Student: The target is the ribonucleotide monophosphatase NagD from Spirochaetota, possibly just one domain of it, with this sequence: MKATKETLDHIRKKKAYFVNKPNPLMMRHALRTLGTTYEETIIVGDRMDTDIIAGIESQIETILVLTGVTDEKDMPKFAYAPTFVLESVSEIPQ

The starting binder is a nanobody, numbered sequentially along its chain: EVQLVESGGGVVQPGGSLRLSCAASGSTFGVIYTAWYRQAPGKQRELVALINVYGNSASADSVKGRFTISRVNAKDTVYLQMNSLRPEDTALYYCYMFQEIGGREYDYWGQGTLVTVSS

A model of the two together, with the target as the first chain:
């Protein structure tokens, strides 16, 4: 599904971090060190079973990117969902 | 106690590369993660990248694909390889280490190393 203007405007207000394997405690602590609230942050990943669940466990908004690792058809098999789904990392606004 | 020493900063032209090093002296037992933060004049400090001993990492969108954080297993050193540098990367770069020993938390900051990207 193509992202709406409202979704992209929402994401633009966030500081995005690309994660490699789940590490929710590490990210939460590093953001606290900055004094940044978790509402100012969004986590980007391409795997439901590692990246997205880590963001959800940290109560941080998540973007799943569909780069061929995760098929959109497989998403209903999970009991949880990302905050947003984008077709590629190139859709993430700067 | 741990002391962090950064090195590798300097002046470089746009498009250039630098490698920052963060060397830890003292006991690194119980390290949770090591990170690079940066602060440009007039801007808030931001997290650039972080890594733990298991290879879990994250990086800011602004440096994705250009900066790579890494660690060397045999040394207590973490590197930040900075490629395709831009003027907006100009900042004081700080190494940070977070450590937990026996339920107690310790954090350490380096003094910072200056990176200037200009013609």
């Amino acid at each position: 599904m193509k992202a709406t203007k409202e979704t992209l405007d929402h994401i633009r207000k966030k500081k995005a971090y690309f994660v490699n394997k789940p590490n929710p405690l590490m990210m939460r602590h590093a953001l606290r060190t900055l004094g940044t609230t978790y509402e100012e942050t969004i986590i980007v990943g391409d795997r439901m079973d590692t990246d997205i669940i880590a963001g959800i466990e940290s109560q941080i908004e998540t973007i799943l990117v569909l780069t061929g690792v995760t098929d959109e058809k497989d998403m209903p098999k999970f009991a949880y969902a990302p905050t947003f789904v984008l077709e590629s990392v190139s859709e993430i606004p700067q | 106690e741990v002391q962090l020493v950064e090195s590798g900063g300097g002046v470089v032209q746009p498009g250039g590369s630098l490698r920052l090093s963060c060397a830890a002296s003292g006991s690194t037992f119980g390290v949770i993660y090591t990170a690079w933060y940066r602060q440009a004049p007039g801007k808030q400090r931001e997290l650039v990248a972080l890594i733990n001993v298991y290879g879990n990492s994250a990086s800011a969108d602004s440096v994705k694909g250009r900066f790579t954080i890494s660690r060397v297993n045999a040394k207590d050193t973490v590197y930040l390889q900075m490629n395709s540098l831009r003027p907006e990367d100009t900042a004081l770069y700080y190494c940070y280490m977070f450590q937990e020993i026996g339920g107690r938390e310790y954090d350490y900051w380096g003094q910072g190393t200056l990176v200037t990207v200009s013609s």

How does it sit?

Tutor: The structures and the effects on binding are all computational predictions, with nothing measured. The binder's Ser57, Ser59 and Asp61 pair backbone to backbone with Asn20, Phe18 and Ala16 of a target strand. Binder Tyr33, Tyr37, Leu50, Tyr96 and Phe98 lie against the target helix running from Met26 to Leu34. Between strand and helix is a target loop, Lys21 to Asn23, which the binder's CDR2 meets through Asn56.

Student: What does the binder mutation Asn52Asp do in CDR2?

Tutor: The variant ranks about level with the start. Aspartate keeps asparagine's contact with target Met26 and adds a hydrogen bond to target Asn23, perhaps offset by the cost of partly burying a charge. The starting design stays.

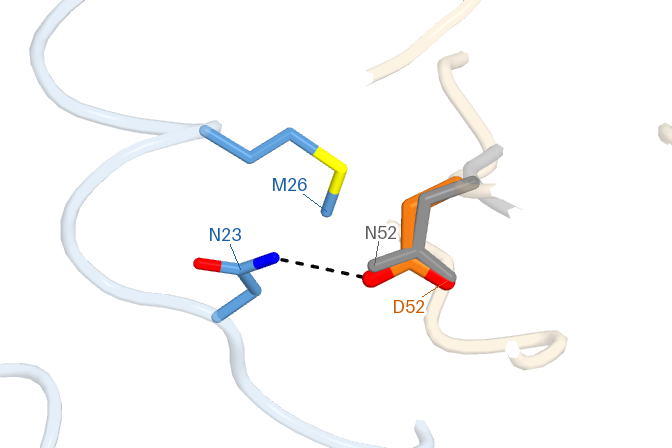
Asn52Asp beside target Asn23 and Met26, with the old side chain gray, the new one orange and target residues blue. Throughout, dashed lines are the polar contacts of just the one model drawn; the text counts only contacts that most of the models share.

Student: And Leu50Gly together with Ser57Met?

Tutor: That ranks worse. Leu50 rested against target Met26 and Met27, and Ser57 paired with target Asn20, but this variant cannot be placed reliably. Removing leucine could leave a hydrophobic gap, though either mutation may be responsible.

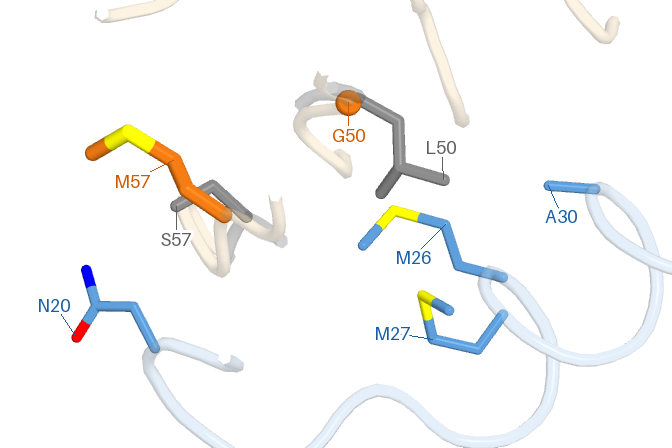
Leu50Gly and Ser57Met laid onto the earlier pose, near target Asn20, Met26, Met27 and Ala30.

Student: What about Asn56Gly?

Tutor: It is predicted to bind much more tightly, and becomes the best design so far. Asn56 leaned on target Asn23, whereas glycine only grazes target Asn20 and Lys21. Binder Asn52 now touches and hydrogen-bonds to Asn23, although Leu50 loses target Met27. Glycine's small size and flexible backbone probably let CDR2 settle against the target loop.

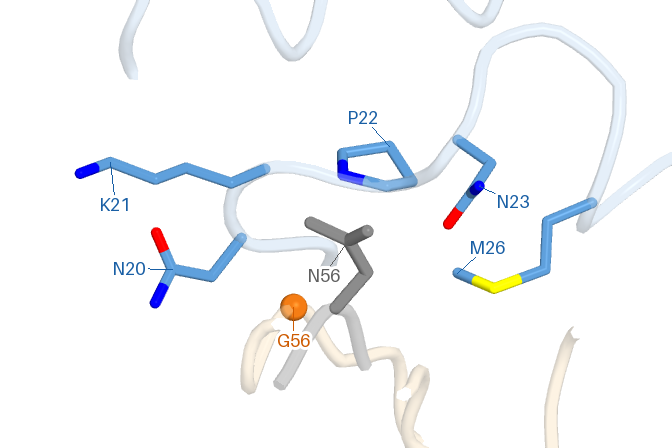
Asn56Gly beside target Asn20 to Asn23 and Met26.

Student: With Gly56 in place, how does Leu50Val fare?

Tutor: It ranks worse. Valine still reaches target Met26, but binder Asn52 no longer nestles against target Asn23. The shorter, branched side chain may support CDR2 less well.

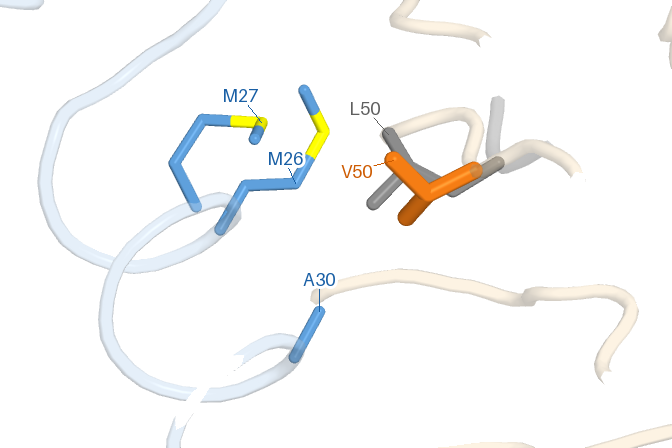
Leu50Val near target Met26, Met27 and Ala30.

Student: And Leu50Phe?

Tutor: The predicted damage is large, and no dependable binding arrangement emerges. A rigid ring may not fit where leucine meets target Met26. With valine also losing ground, this spot seems to select for shape as well as hydrophobicity.

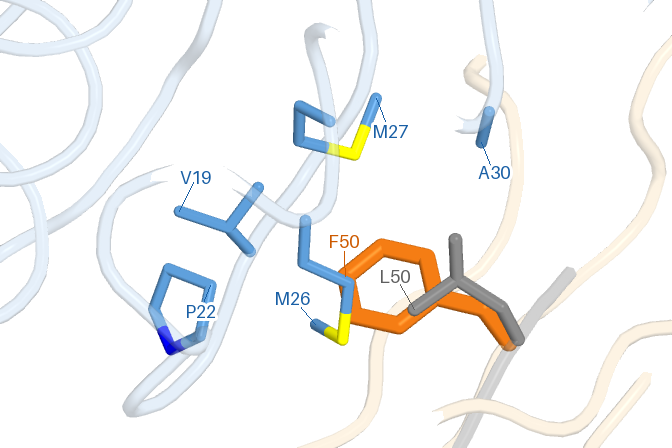
Leu50Phe laid onto the earlier pose, near target Val19, Pro22, Met26, Met27 and Ala30.

Student: What happens with Gly56Ser?

Tutor: Weaker binding is predicted. Serine hydrogen-bonds to the backbone of target Lys21 and touches Pro22, and binder Leu50 regains target Met27. However, binder Asn52 loses its hold on target Asn23, so even a small side chain here seems to cost a neighbor more than it earns.

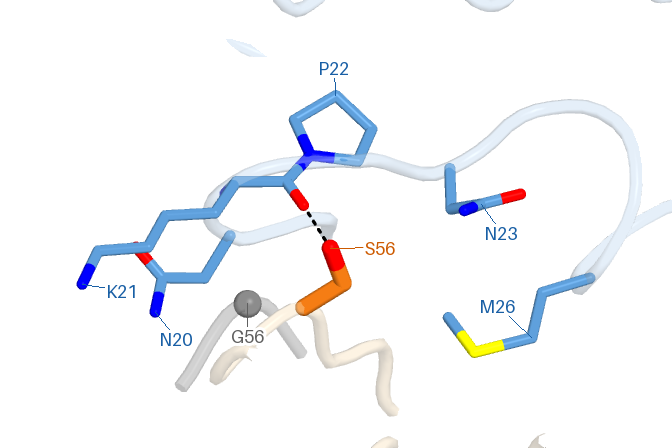
Gly56Ser beside target Asn20 to Asn23 and Met26.

Student: In CDR1, what does Tyr33Glu do?

Tutor: It ranks far worse. Tyrosine covered target Met26, His29 and Ala30 and hydrogen-bonded to His29, while the glutamate variant has no trustworthy pose. A charged group is probably a poor substitute for a broad ring on this partly nonpolar helix face.

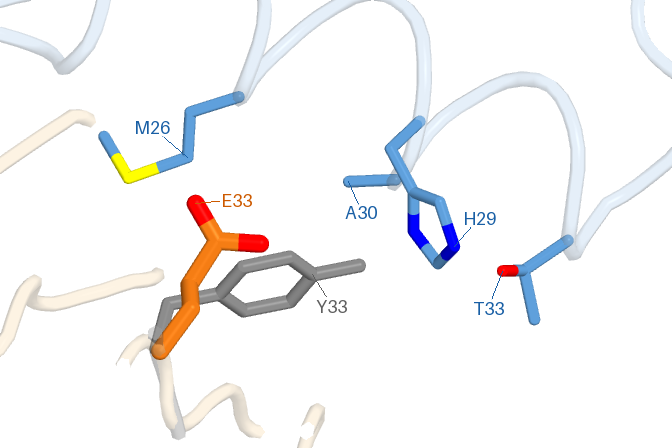
Tyr33Glu laid onto the earlier pose, near target Met26, His29, Ala30 and Thr33.

Student: How about Ala58Ile with Ser59Thr?

Tutor: The pair is predicted to be damaging. Alanine touched only target Val19, while isoleucine also reaches Tyr17, Met26 and Met27. Thr59 keeps the backbone bond to target Phe18. Yet binder Asn52 loses target Asn23, and binder Glu46 loses its salt bridge to target Lys15. The extra bulk may shift the binder, though the mutations cannot be judged separately.

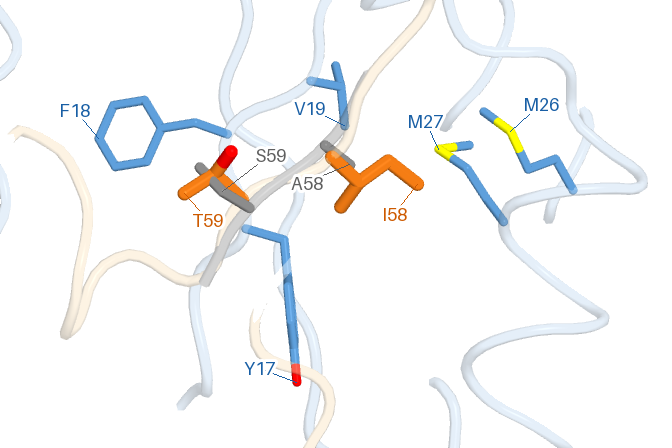
Ala58Ile and Ser59Thr near target Tyr17, Phe18, Val19, Met26 and Met27.

Student: And Asn52Ile?

Tutor: That variant ranks much worse and has no reliable placement. Asparagine touched target Met26 and hydrogen-bonded to Asn23. Isoleucine's side chain cannot make that bond, and its branching may crowd the loop.

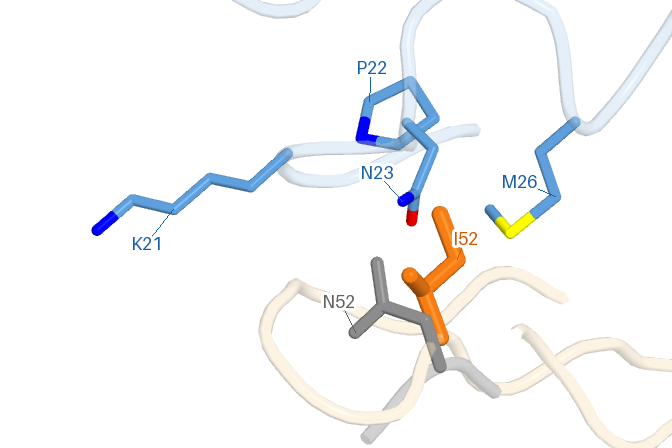
Asn52Ile laid onto the earlier pose, near target Lys21, Pro22, Asn23 and Met26.

Student: What about Ser57Asn?

Tutor: It ranks better and is carried forward, joining Gly56 in the best design so far. Both serine and asparagine make the same backbone bond with target Asn20, so the contacts do not explain the gain.

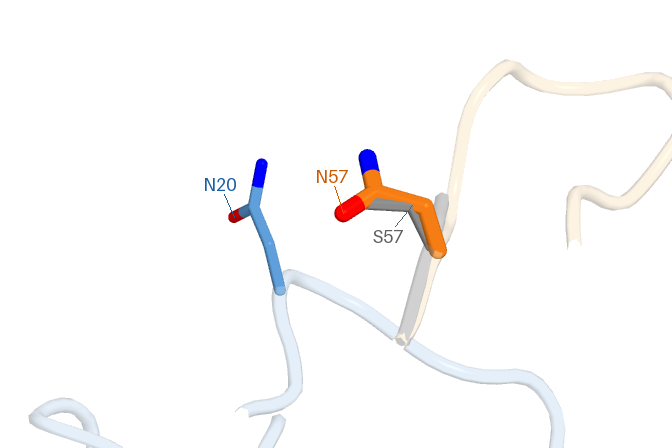
Ser57Asn beside target Asn20.

Student: How do Gly56Thr and Ser59Val do together?

Tutor: They are predicted to weaken binding greatly. Threonine bonds to the backbone of target Lys21 and presses against Lys21, Pro22, Asn23 and Met26, while Val59 keeps the pairing with target Phe18. Binder Asn52 again loses Asn23. The resemblance to Gly56Ser points toward position 56, but valine may contribute.

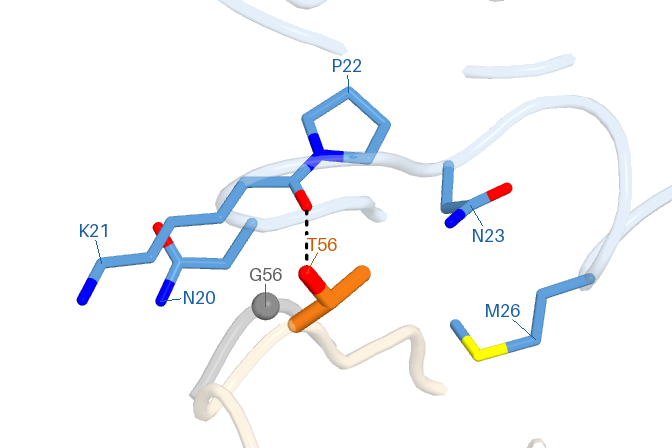
Gly56Thr beside target Asn20 to Asn23 and Met26.

Student: And Val53Ser with Ser59Lys?

Tutor: This pair is predicted to be advantageous, and both mutations enter the best design so far. Position 53 has no steady target contact before or after, and Lys59 keeps the backbone bond to target Phe18. The gains lie nearby: binder Asn52 and Tyr54 both hydrogen-bond to the backbone of target Lys21, and Tyr54 also rests against that residue. CDR2 may be better seated, but neither mutation can be credited alone.

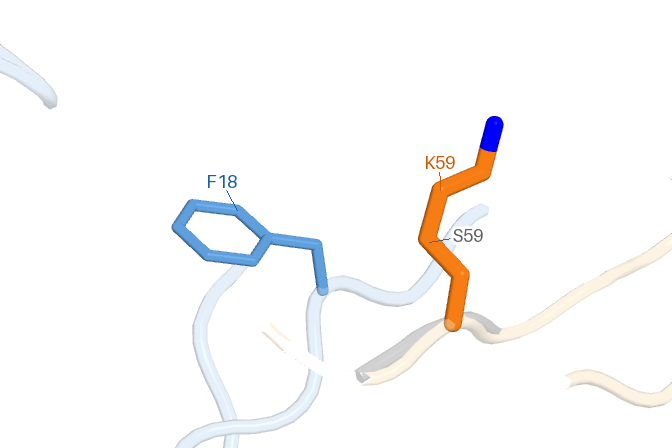
Ser59Lys beside target Phe18.

Student: What comes of Asn52Asp plus Gly55Asp?

Tutor: The variant ranks worse. Asp52 keeps target Met26 and bonds to the backbone of Asn23, but lacks asparagine's bond to Lys21. Asp55 only brushes target Asn20, where glycine had no steady contact. Binder Tyr54 lets go of Lys21, and at target Thr33 a hydrogen bond from binder Tyr37 is lost while a contact from Trp109 appears.

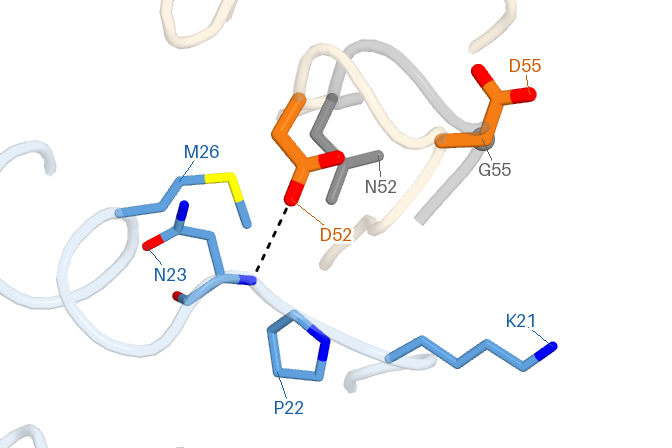
Asn52Asp and Gly55Asp near target Lys21, Pro22, Asn23 and Met26.

Student: And Tyr33Leu?

Tutor: Much weaker binding is predicted. Leucine still touches target His29 and Ala30, but gives up Met26 and tyrosine's hydrogen bonds to His29 and the Ala30 backbone. Binder Tyr54 also loses target Lys21. Taken with the glutamate result, this suggests the helix wants tyrosine's combination of ring and hydroxyl.

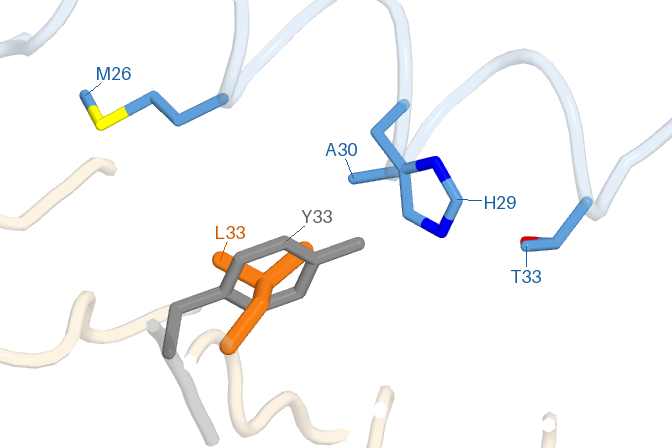
Tyr33Leu near target Met26, His29, Ala30 and Thr33.

Student: What does Gly56Tyr do?

Tutor: It ranks far worse, and the complex cannot be modelled with confidence. Glycine just skims target Asn20 and Lys21, and there is probably no room for a ring.

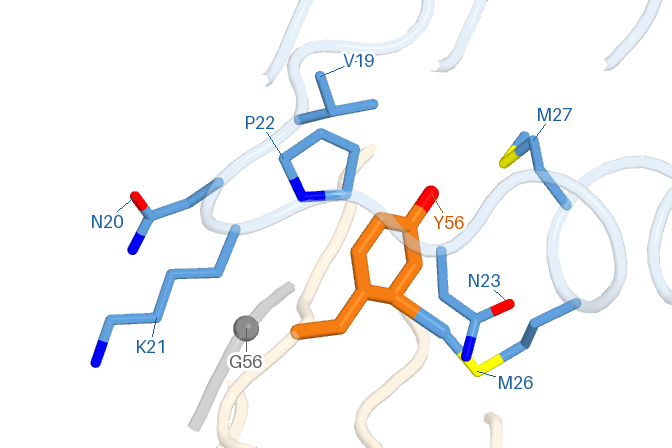
Gly56Tyr laid onto the earlier pose, near target Val19 to Asn23, Met26 and Met27.

Student: What about Asn52Asp alone, on the best design so far?

Tutor: Here it is predicted to be very damaging. Aspartate keeps target Met26 and bonds to the Asn23 backbone, but positions 52 and 54 both lose target Lys21, and binder Tyr37 loses its bond to target Thr33. Asparagine's amide can donate a hydrogen bond to a backbone carbonyl, which charged aspartate cannot. That may explain why this mutation was tolerated in the starting design, where the Lys21 bond was absent. The loss was smaller with Gly55Asp alongside, for reasons the contacts leave unclear.

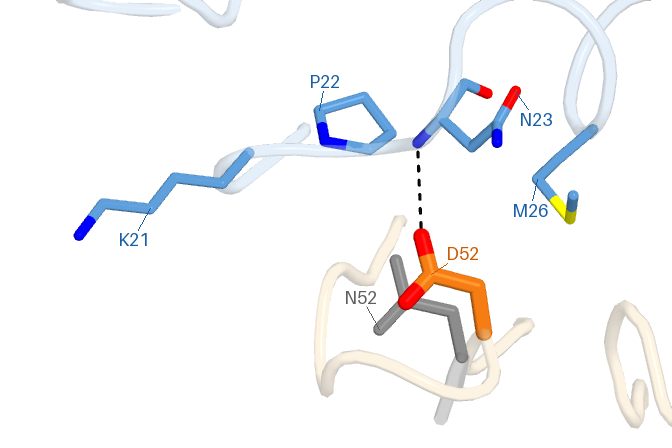
Asn52Asp near target Lys21, Pro22, Asn23 and Met26.

Student: And Gly56Ile?

Tutor: The variant ranks much worse, with no credible pose to inspect. A bulky, branched side chain probably crowds the spot where glycine passes target Asn20 and Lys21.

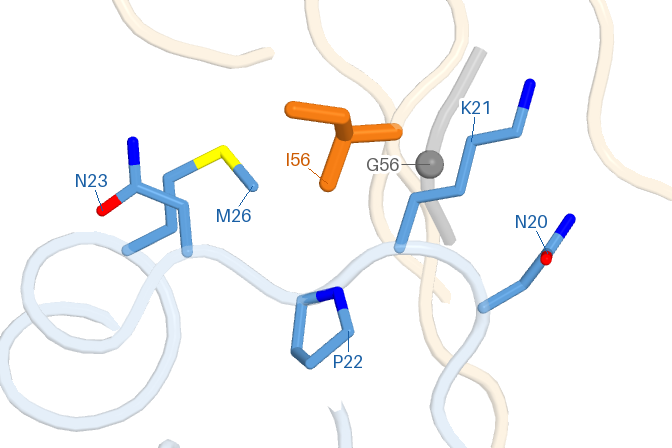
Gly56Ile laid onto the earlier pose, near target Asn20 to Asn23 and Met26.

Student: How does Gly56Ser fare with Asn57Trp?

Tutor: Together they are predicted to bind far more weakly. Tryptophan keeps the backbone pairing with target Asn20 and adds contact with Val19 and Asn20. Ser56 bonds to the backbone of target Lys21, while binder Asn52 and Tyr54 lose their bonds to it, and Tyr37 loses its bond to target Thr33. Serine was already harmful alone in an earlier design, so tryptophan's share is uncertain.

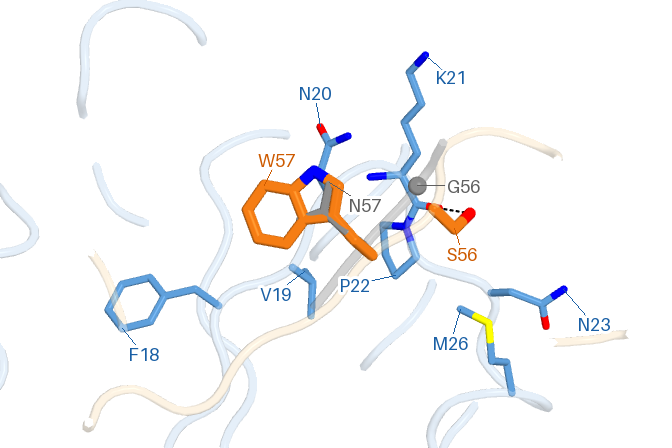
Gly56Ser and Asn57Trp near target Phe18 to Asn23 and Met26.

Student: What about Lys59Arg?

Tutor: It is predicted to be tolerated, with no clear gain, so lysine stays. Both residues are long and positively charged, and both meet target Phe18 through the backbone, which the swap leaves intact.

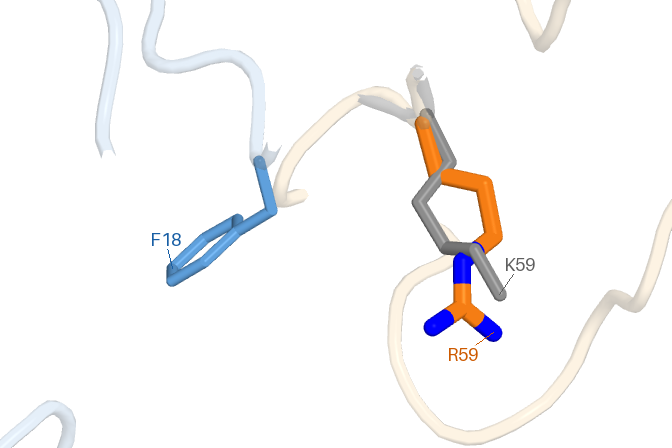
Lys59Arg beside target Phe18.

Student: Which design is best overall?

Tutor: The one carrying Val53Ser, Asn56Gly, Ser57Asn and Ser59Lys. It ranks far better than the start, and its interface is predicted with confidence. Its sequence is: EVQLVESGGGVVQPGGSLRLSCAASGSTFGVIYTAWYRQAPGKQRELVALINSYGGNAKADSVKGRFTISRVNAKDTVYLQMNSLRPEDTALYYCYMFQEIGGREYDYWGQGTLVTVSS

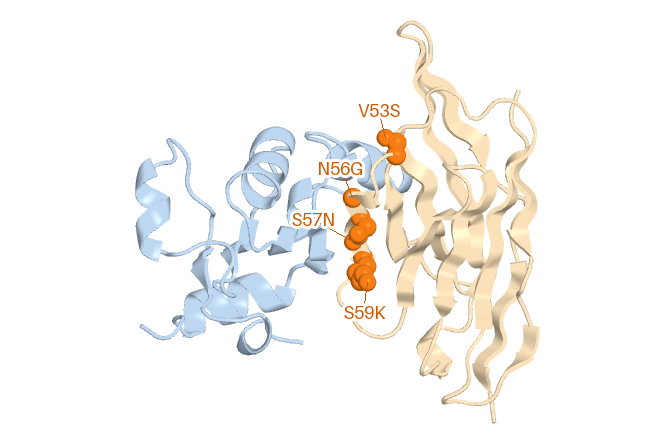
The whole final complex, with the target pale blue, the binder pale orange and side chains that differ from the start as orange spheres.

Student: So what does this target want from a binder?

Tutor: Against the target helix, the predictions favor binder Tyr33, with its ring and hydroxyl at His29 and Ala30, and the medium-sized hydrophobic Leu50 at Met26. Binder Tyr37, Arg45, Tyr96 and Phe98 also line that helix, though no variant tests them.

At the target loop, they favor glycine at binder position 56, apparently leaving Asn52 and Tyr54 free to hydrogen-bond to Lys21 and Asn23. Along the target strand, they favor keeping the backbone pairing from binder positions 57, 59 and 61, with asparagine at 57, lysine or arginine at 59, and perhaps a small residue at 58. Ser53 is supported only in combination with Lys59.

They argue against side chains at 56, aspartate or isoleucine at 52 in a well-seated CDR2, valine or phenylalanine at 50, and glutamate or leucine at 33. Above all, they discourage adding contacts at one position when that costs its neighbors their hold on the target loop.